Substitutions in a nanobody against a Y4mF family regulator

The starting design is a 119-residue nanobody that sits against a Y4mF family transcriptional regulator from Alteromonadales, using its framework and all three CDR loops.

Target sequence: MLLEAKDTKTIGRIAKIVRQQQELDQTTAGAFAGCGINFVSQFENGKPTVQLEKALNVLNALGIRVYLDIPDSVSSNKLTELTGQSNHE

Starting nanobody: QVQLVESGGGLVQPGGSLRLSCAASGFTLNDYTSYWVRQAPGKGPEWLSHMKPYRNSAKYTDSVKGRFTISRDNAKNTLYLQMNSLKPDDTAVYYCVAQRLSGKVTIYWGQGTQVTVSS

Backbone model:
């Protein structure tokens, strides 16, 4: 399911719910994401200054995929090249 | 020489059952927390179930509670997942994972076994 997450508090709360529903403790989630328990705790509590890369690693380890809803007025060709979709063969 | 090898996957109709096996070699499985994880096409990993070292108790994510059962046979060094009442949404590659957090973090992954639930 897709959820709108406007701020760090919302993203952190979603991550906590997903982790707990999967019966993972914070230390375990951190280990799979490559970060420590302190980061997982701060991220889940909505700390606004967390490192973005680590936040994405935690989300991915929990099975949360992140999508950006791009305005329709933006050219898709340049964005497709950046993401490498379809391998541009 | 450390290896986890999953087997028992396949094609099954909705409502059917499968039993997955994960044979461990090169280490003692009971010294690790053992997990079953699945990944469906276009989706992230889903952590289904685990058993802690030296315990028979198991934990399950809500979507599989009552349908899936994790177990470990220490004499065979093998982890199992009994899957009942299978649904199309259970279609995924299923992975066995072993993790030890004491001291250095050690994580081993199997190569995965495909489960397809389709009518």
């Amino acid at each position: 399911m897709l959820l709108e997450a406007k701020d760090t508090k919302t993203i952190g709360r979603i991550a906590k719910i997903v982790r707990q529903q999967q019966e993972l403790d914070q230390t375990t989630a951190g280990a799979f994401a490559g970060c420590g328990i302190n980061f997982v705790s701060q991220f889940e509590n909505g700390k606004p200054t967390v490192q973005l890369e680590k936040a994405l690693n935690v989300l991915n380890a929990l099975g949360i995929r992140v999508y950006l809803d791009i305005p329709d007025s933006v050219s898709s060709n340049k964005l497709t090249e950046l993401t490498g979709q379809s391998n541009h063969e | 020489q450390v290896q986890l090898v999953e087997s028992g996957g396949g094609l099954v109709q909705p409502g059917g059952s499968l039993r997955l096996s994960c044979a461990a070699s090169g280490f003692t499985l009971n010294d690790y927390t053992s997990y079953w994880v699945r990944q469906a096409p276009g989706k992230g990993p889903e952590w289904l179930s685990h058993m802690k070292p030296y315990r028979n108790s198991a934990k399950y994510t809500d979507s599989v509670k009552g349908r899936f059962t994790i177990s470990r046979d220490n004499a065979k060094n093998t982890l199992y997942l009994q899957m009942n009442s299978l649904k199309p949404d259970d279609t995924a590659v299923y992975y066995c994972v072993a993790q030890r957090l004491s001291g250095k973090v050690t994580i081993y992954w199997g190569q995965g076994t495909q489960v397809t639930v389709s009518s």

Numbering is sequential along each chain and follows no antibody scheme. The binder's Tyr35, Trp47, Val97, Gln99, Ile107 and Trp109 gather around Phe32 on a target helix, while its His50 and Lys59 lie against Glu23 in a target loop. All structures and outcomes here are computed, not measured, with each effect drawn from a comparison of predicted interfaces. Every step starts from the baseline, the best design so far.

Would Val105Pro with Ile107Val make the binder hold the target more firmly? No, less firmly, the prediction says. In CDR3, Val105 grazes target Ala31, and Ile107 rests on Ala31 and Phe32. The variant cannot be placed reliably, perhaps because proline constrains the loop or valine covers less surface.

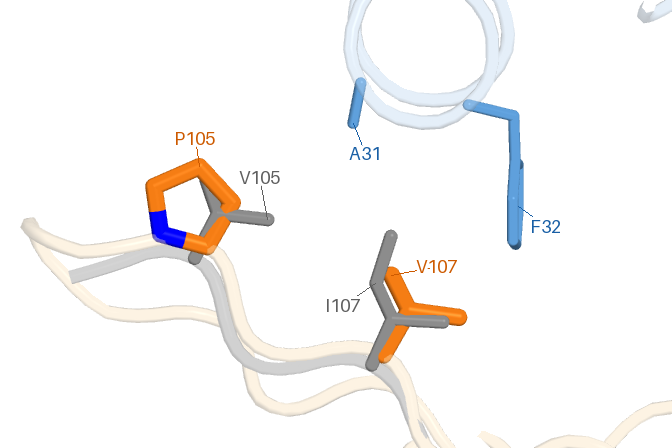
Val105Pro and Ile107Val are overlaid on the earlier pose, with old side chains gray, new ones orange, and target Ala31 and Phe32 blue. Each close-up shows one of several predicted models, with close polar atoms joined by dashes; a bond that most other predictions lack is treated as absent in the text.

Does Ile107Met improve recognition of the target? No, predicted recognition worsens greatly, and no dependable pose emerges. Branched isoleucine may fit target Ala31 and Phe32 better than flexible methionine does.

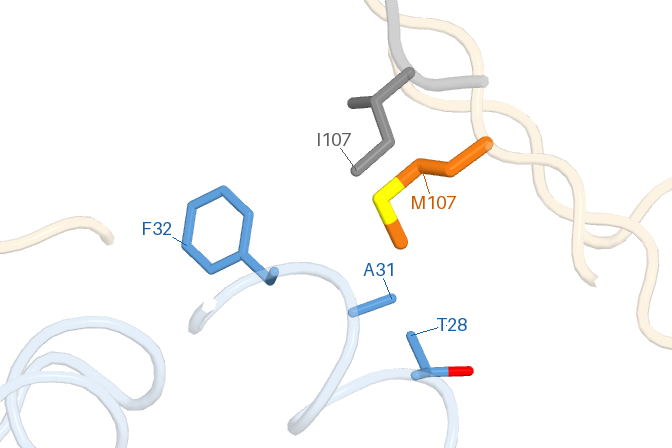
Ile107Met is shown with target Thr28, Ala31 and Phe32.

Are His50Gln, Lys52Val, Lys59His and Ile107Ser likely to strengthen binding? No, they are predicted to weaken it severely. The original CDR2 residues meet target Glu23 and brush Asp25, so removing both lysines may cost attraction to that acidic loop. Serine also offers target Phe32 little nonpolar surface, but with the pose uncertain, neither explanation is established.

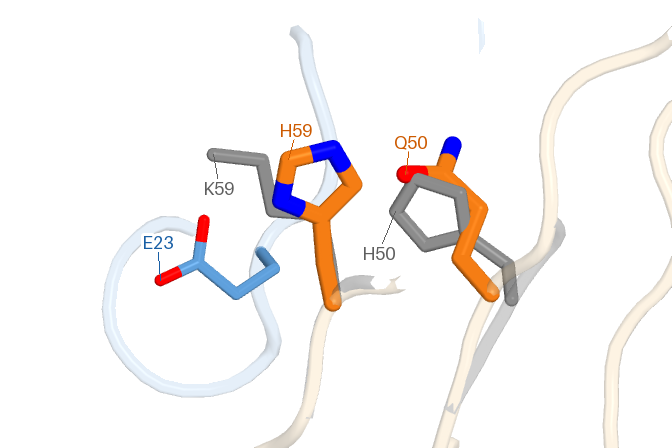
His50Gln and Lys59His are overlaid on the earlier pose beside target Glu23.

Which way do Tyr35Gln, Lys59Tyr, Leu101Gln and Ile107Leu shift affinity? Steeply downward, by prediction. Tyr35 in CDR1 spans target Leu24, Thr28 and Phe32, and Leu101 meets target Thr27. Polar glutamines may replace that packing poorly, though the variant gives no trustworthy pose to check.

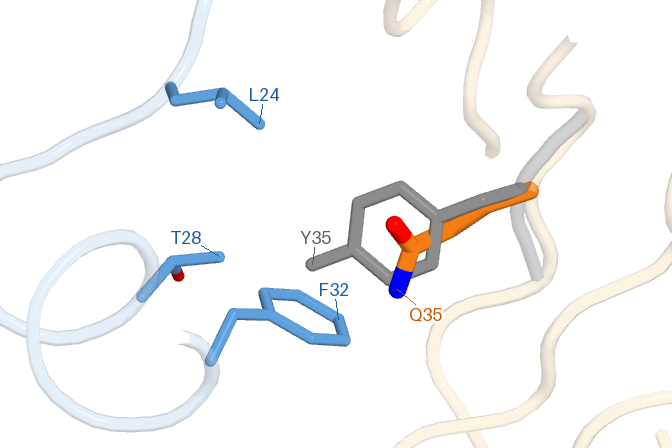
Tyr35Gln is overlaid on the earlier pose near target Leu24, Thr28 and Phe32.

What is the expected effect of Val105Glu on binding? Negligible. A faint touch on target Ala31 disappears and the binder shifts. Backbone hydrogen bonds to target Arg65 and Gln22 give way to one with Asn60, while binder Val37 and Pro45 reach target Phe32. These changes may cancel out, and the baseline stays.

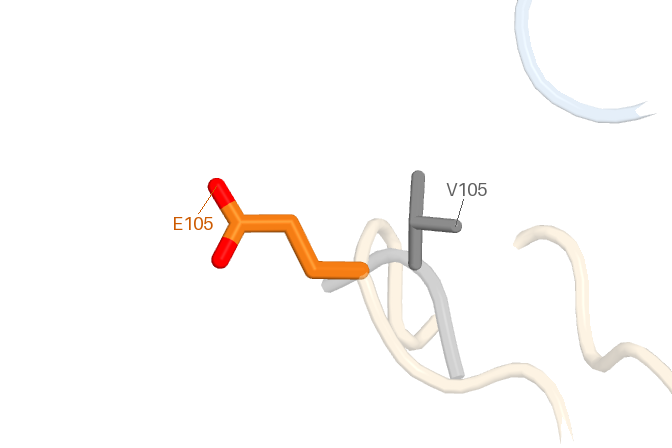
Val105Glu is shown with the old binder overlaid on the new pose.

Would Tyr35Leu, Leu101Gly, Val105Tyr and Ile107Thr give a firmer hold? No, the modelled hold is far looser, with no settled placement. Three side chains that cover target Leu24, Thr27 and Phe32 shrink at once, which plausibly leaves gaps.

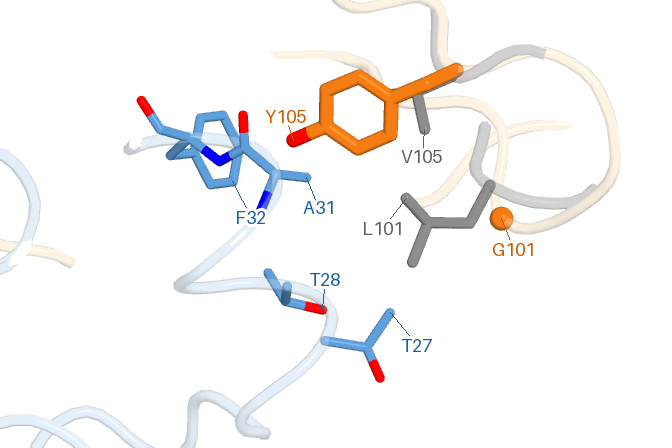
Val105Tyr and Leu101Gly are overlaid on the earlier pose by target Thr27, Thr28, Ala31 and Phe32.

Do Tyr35Val, Gln99Phe, Leu101Tyr and Val105Met confer better recognition? No, computed recognition falls sharply. Beside target Phe32, the binder loses one ring and gains another at a different position. The fit may suffer, but the pose is too uncertain to tell.

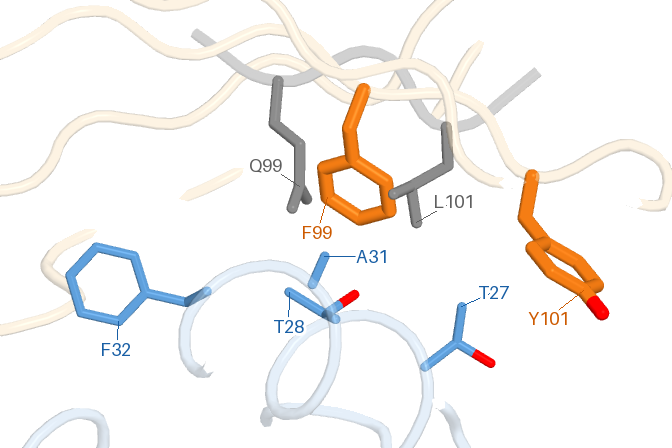
Gln99Phe and Leu101Tyr appear with target Thr27, Thr28, Ala31 and Phe32.

Is Gln99Leu with Leu101Tyr likely to strengthen binding? Yes, the predicted gain is large, and both enter the baseline. Where Gln99 meets only target Phe32, Leu99 also reaches Thr28, and binder Val105 settles against target Ala31. Tyr101 gives up the contact with target Thr27. A nonpolar leucine against the helix therefore seems the likelier cause, although neither substitution is tested alone.

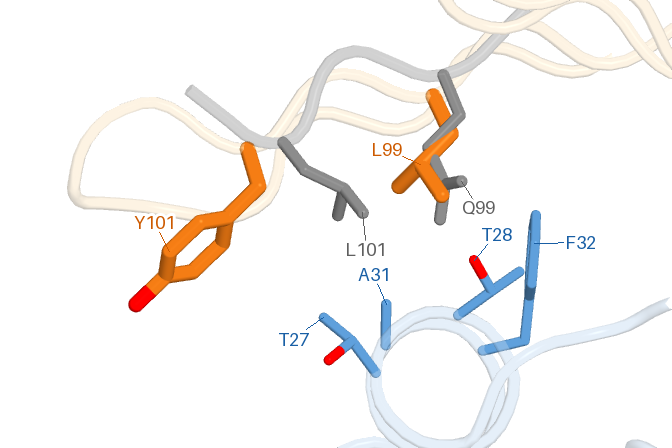
Gln99Leu and Leu101Tyr appear with target Thr27, Thr28, Ala31 and Phe32.

In which direction does Lys59Thr move affinity? Downward, according to the prediction. Both side chains lie against target Glu23, but threonine is shorter and uncharged, so it probably complements the glutamate less well.

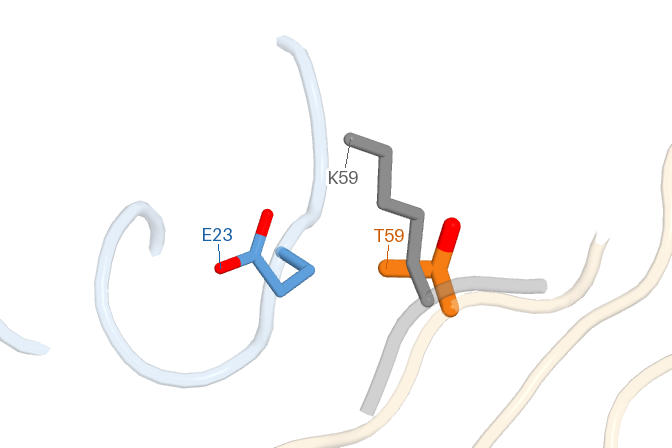
Lys59Thr is shown beside target Glu23.

What is the predicted binding consequence of Leu99Ile, in brief? A steep decline. Leucine presses on target Thr28 and Phe32, whereas isoleucine only skims Ala31 and Phe32, perhaps because it branches nearer the backbone. Binder Tyr35 also loses target Phe32, and a new hydrogen bond from Tyr101 to target Thr28 does not compensate.

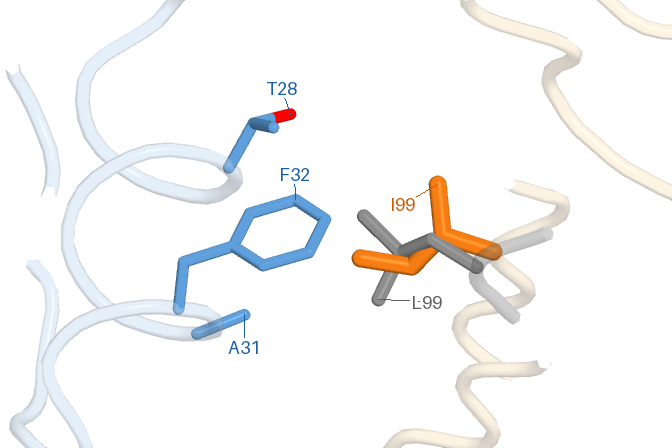
Leu99Ile is shown with target Thr28, Ala31 and Phe32.

Would the binder grip more firmly with Tyr35Phe, His50Met, Val97Leu and Ile107Ala? No, a much weaker grip is expected, and no clear pose forms. His50 normally meets target Glu23, and the other three meet target Phe32. Trimming Ile107 may open a gap, but no single substitution can be blamed.

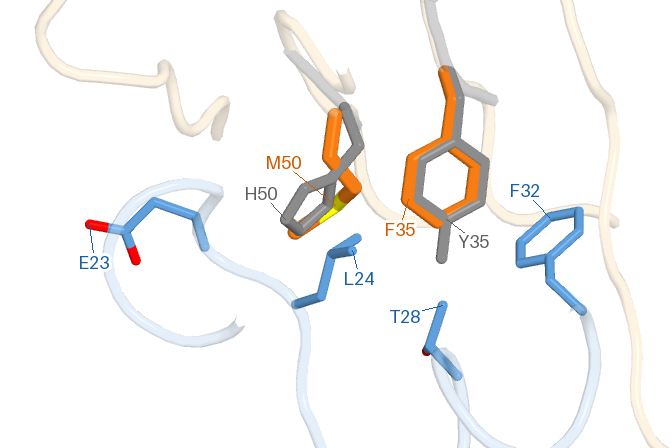
Tyr35Phe and His50Met are overlaid on the earlier pose by target Glu23, Leu24, Thr28 and Phe32.

Does Val105Met with Ile107Met improve recognition? No, modelled recognition worsens. The methionines keep the contacts with target Ala31 and Phe32, but binder Tyr35, Val97 and Leu99 all lose touch with that ring. The longer chains may be displacing their neighbours.

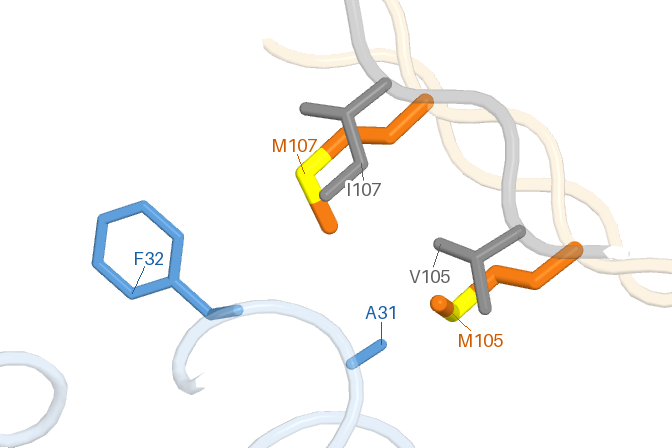
Val105Met and Ile107Met appear with target Ala31 and Phe32.

Is Asn56Asp likely to strengthen binding? No, it is predicted to be about neutral and is not kept. Neither side chain at this CDR2 position makes lasting contact with the target.

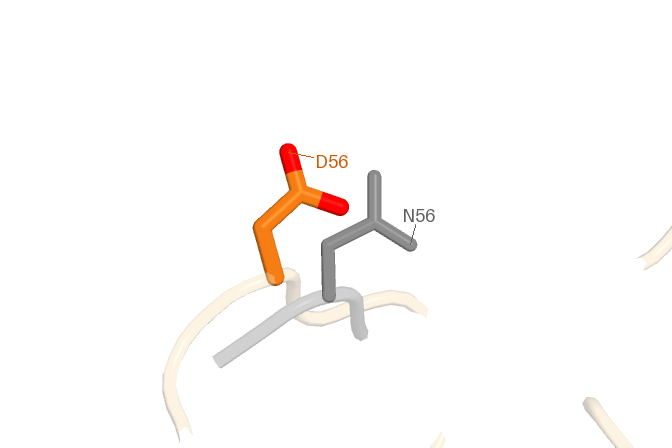
Asn56Asp is shown with no target residue close enough to draw.

Which way does Tyr35Phe shift affinity? Upward in the prediction, so it joins the baseline. The ring still covers target Leu24, Thr28 and Phe32, but the hydrogen bond to Thr28 goes with the hydroxyl. Salt bridges appear from binder Lys52 to target Asp25 and from binder Lys65 to target Glu23. A plain ring may seat better on this largely nonpolar patch.

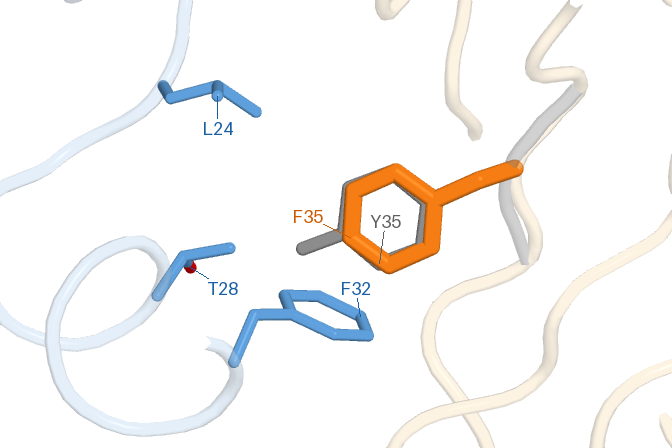
Tyr35Phe is shown with target Leu24, Thr28 and Phe32.

What, briefly, do His50Leu, Val97Leu, Leu99Phe and Ile107Leu mean for binding? A large predicted decline, without a reliable pose. Two neighbours of target Phe32 grow and another changes shape, possibly crowding it, while target Glu23 loses a polar partner.

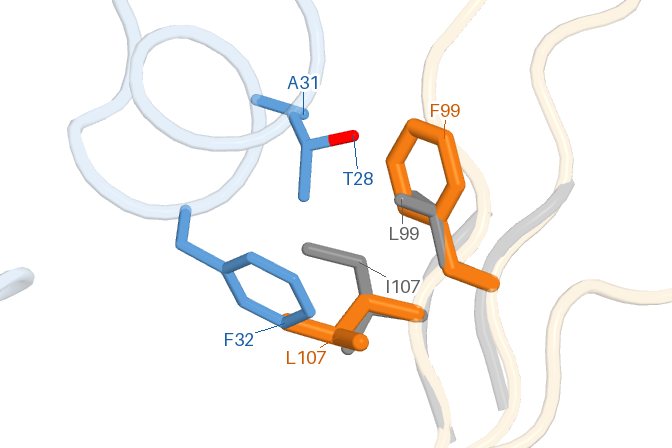
Leu99Phe and Ile107Leu are overlaid on the earlier pose near target Thr28, Ala31 and Phe32.

Would Val105Ile make the hold firmer? No, the computed hold is about as firm as before, and valine stays. Either residue rests on target Ala31. The salt bridge from binder Lys65 to target Glu23 disappears at little apparent cost.

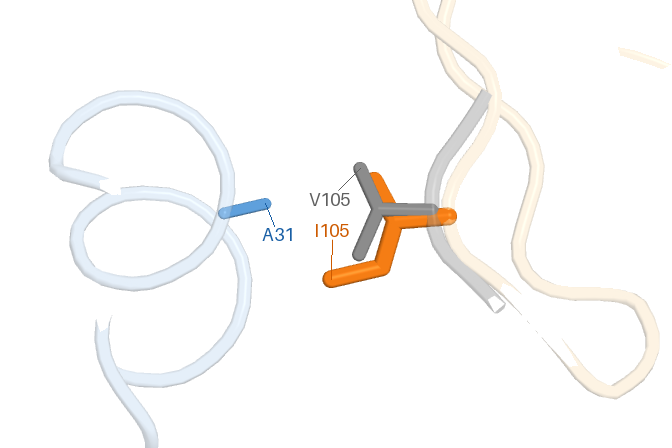
Val105Ile is shown beside target Ala31.

Does Leu99Ile improve recognition now that the binder carries Phe35? No, predicted recognition worsens. Leucine here spans target Thr28, Ala31 and Phe32, while isoleucine keeps only Phe32. Since the two are isomers, shape seems to be what matters.

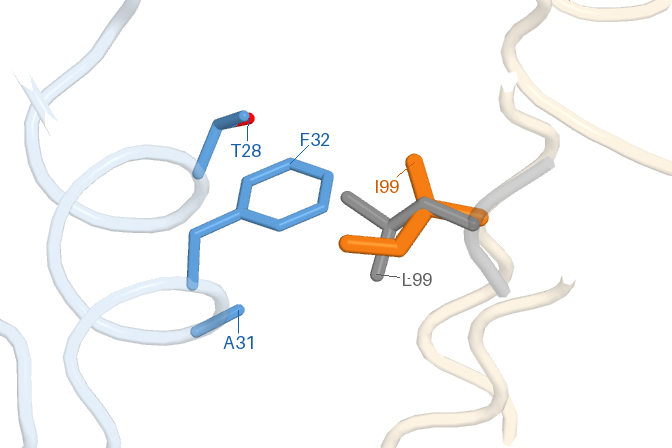
Leu99Ile appears with target Thr28, Ala31 and Phe32.

Are Asn56Asp, Val97Thr, Tyr101Leu and Lys104Pro likely to strengthen binding? Yes, stronger binding is predicted, and all four enter the baseline. Leu101 regains target Thr27, and Thr97 meets target Phe32 as the similarly shaped valine does. Asp56 and Pro104 have no stable target partner, though proline may stiffen CDR3. Binder Val105 loses target Ala31, and binder Lys65 loses its salt bridge. The restored leucine could explain the gain, but it is not tested alone.

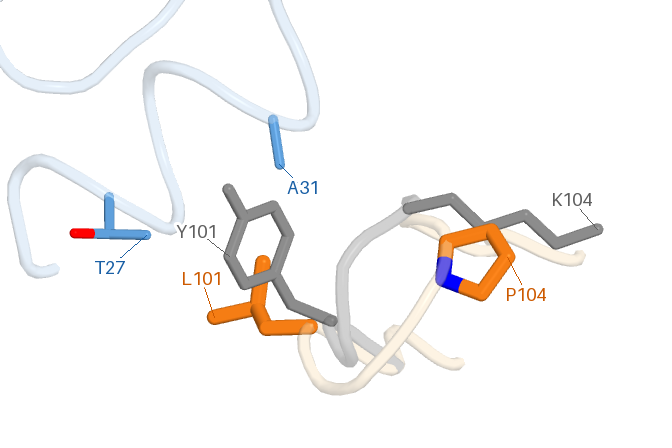
Tyr101Leu and Lys104Pro appear with target Thr27 and Ala31.

Where does Ile107Leu send affinity? Downward, as modelled, so isoleucine stays. Both residues lie against target Phe32, and the contacts do not explain the difference.

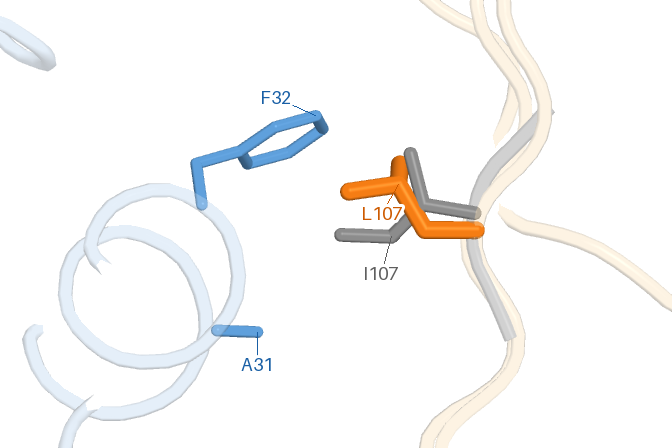
Ile107Leu is shown with target Ala31 and Phe32.

The best design overall carries Tyr35Phe, Asn56Asp, Val97Thr, Gln99Leu and Lys104Pro, with position 101 back to leucine. It is predicted to bind far better than the start, and its interface is modelled with confidence.

Final nanobody: QVQLVESGGGLVQPGGSLRLSCAASGFTLNDYTSFWVRQAPGKGPEWLSHMKPYRDSAKYTDSVKGRFTISRDNAKNTLYLQMNSLKPDDTAVYYCTALRLSGPVTIYWGQGTQVTVSS

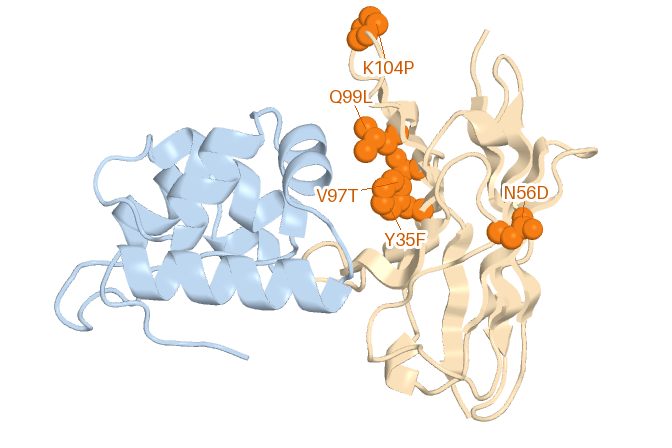
The whole final complex shows the target in pale blue and the binder in pale orange, with side chains that differ from the start as orange spheres.

What does this target want from a binder? The predictions favor a closely fitted, mostly nonpolar cradle for its Phe32, built from binder Phe35, Leu99 and Ile107, a small branched residue at 97, and framework Trp47 and Trp109. Around that core, they favor Leu101 against target Thr27, and Lys59, alongside His50, against target Glu23. The unchanged framework adds hydrogen bonds to target Gln21, Gln22, Ala61 and Arg65.

Binder positions 56 and 105 tolerate some variation. The predictions disfavor isoleucine at 99, threonine at 59, and replacing several neighbours of target Phe32 at once. Every variant that replaces binder Ile107 also fares worse, even with another hydrophobic residue, which suggests that this surface needs a particular side-chain shape as well as nonpolar character.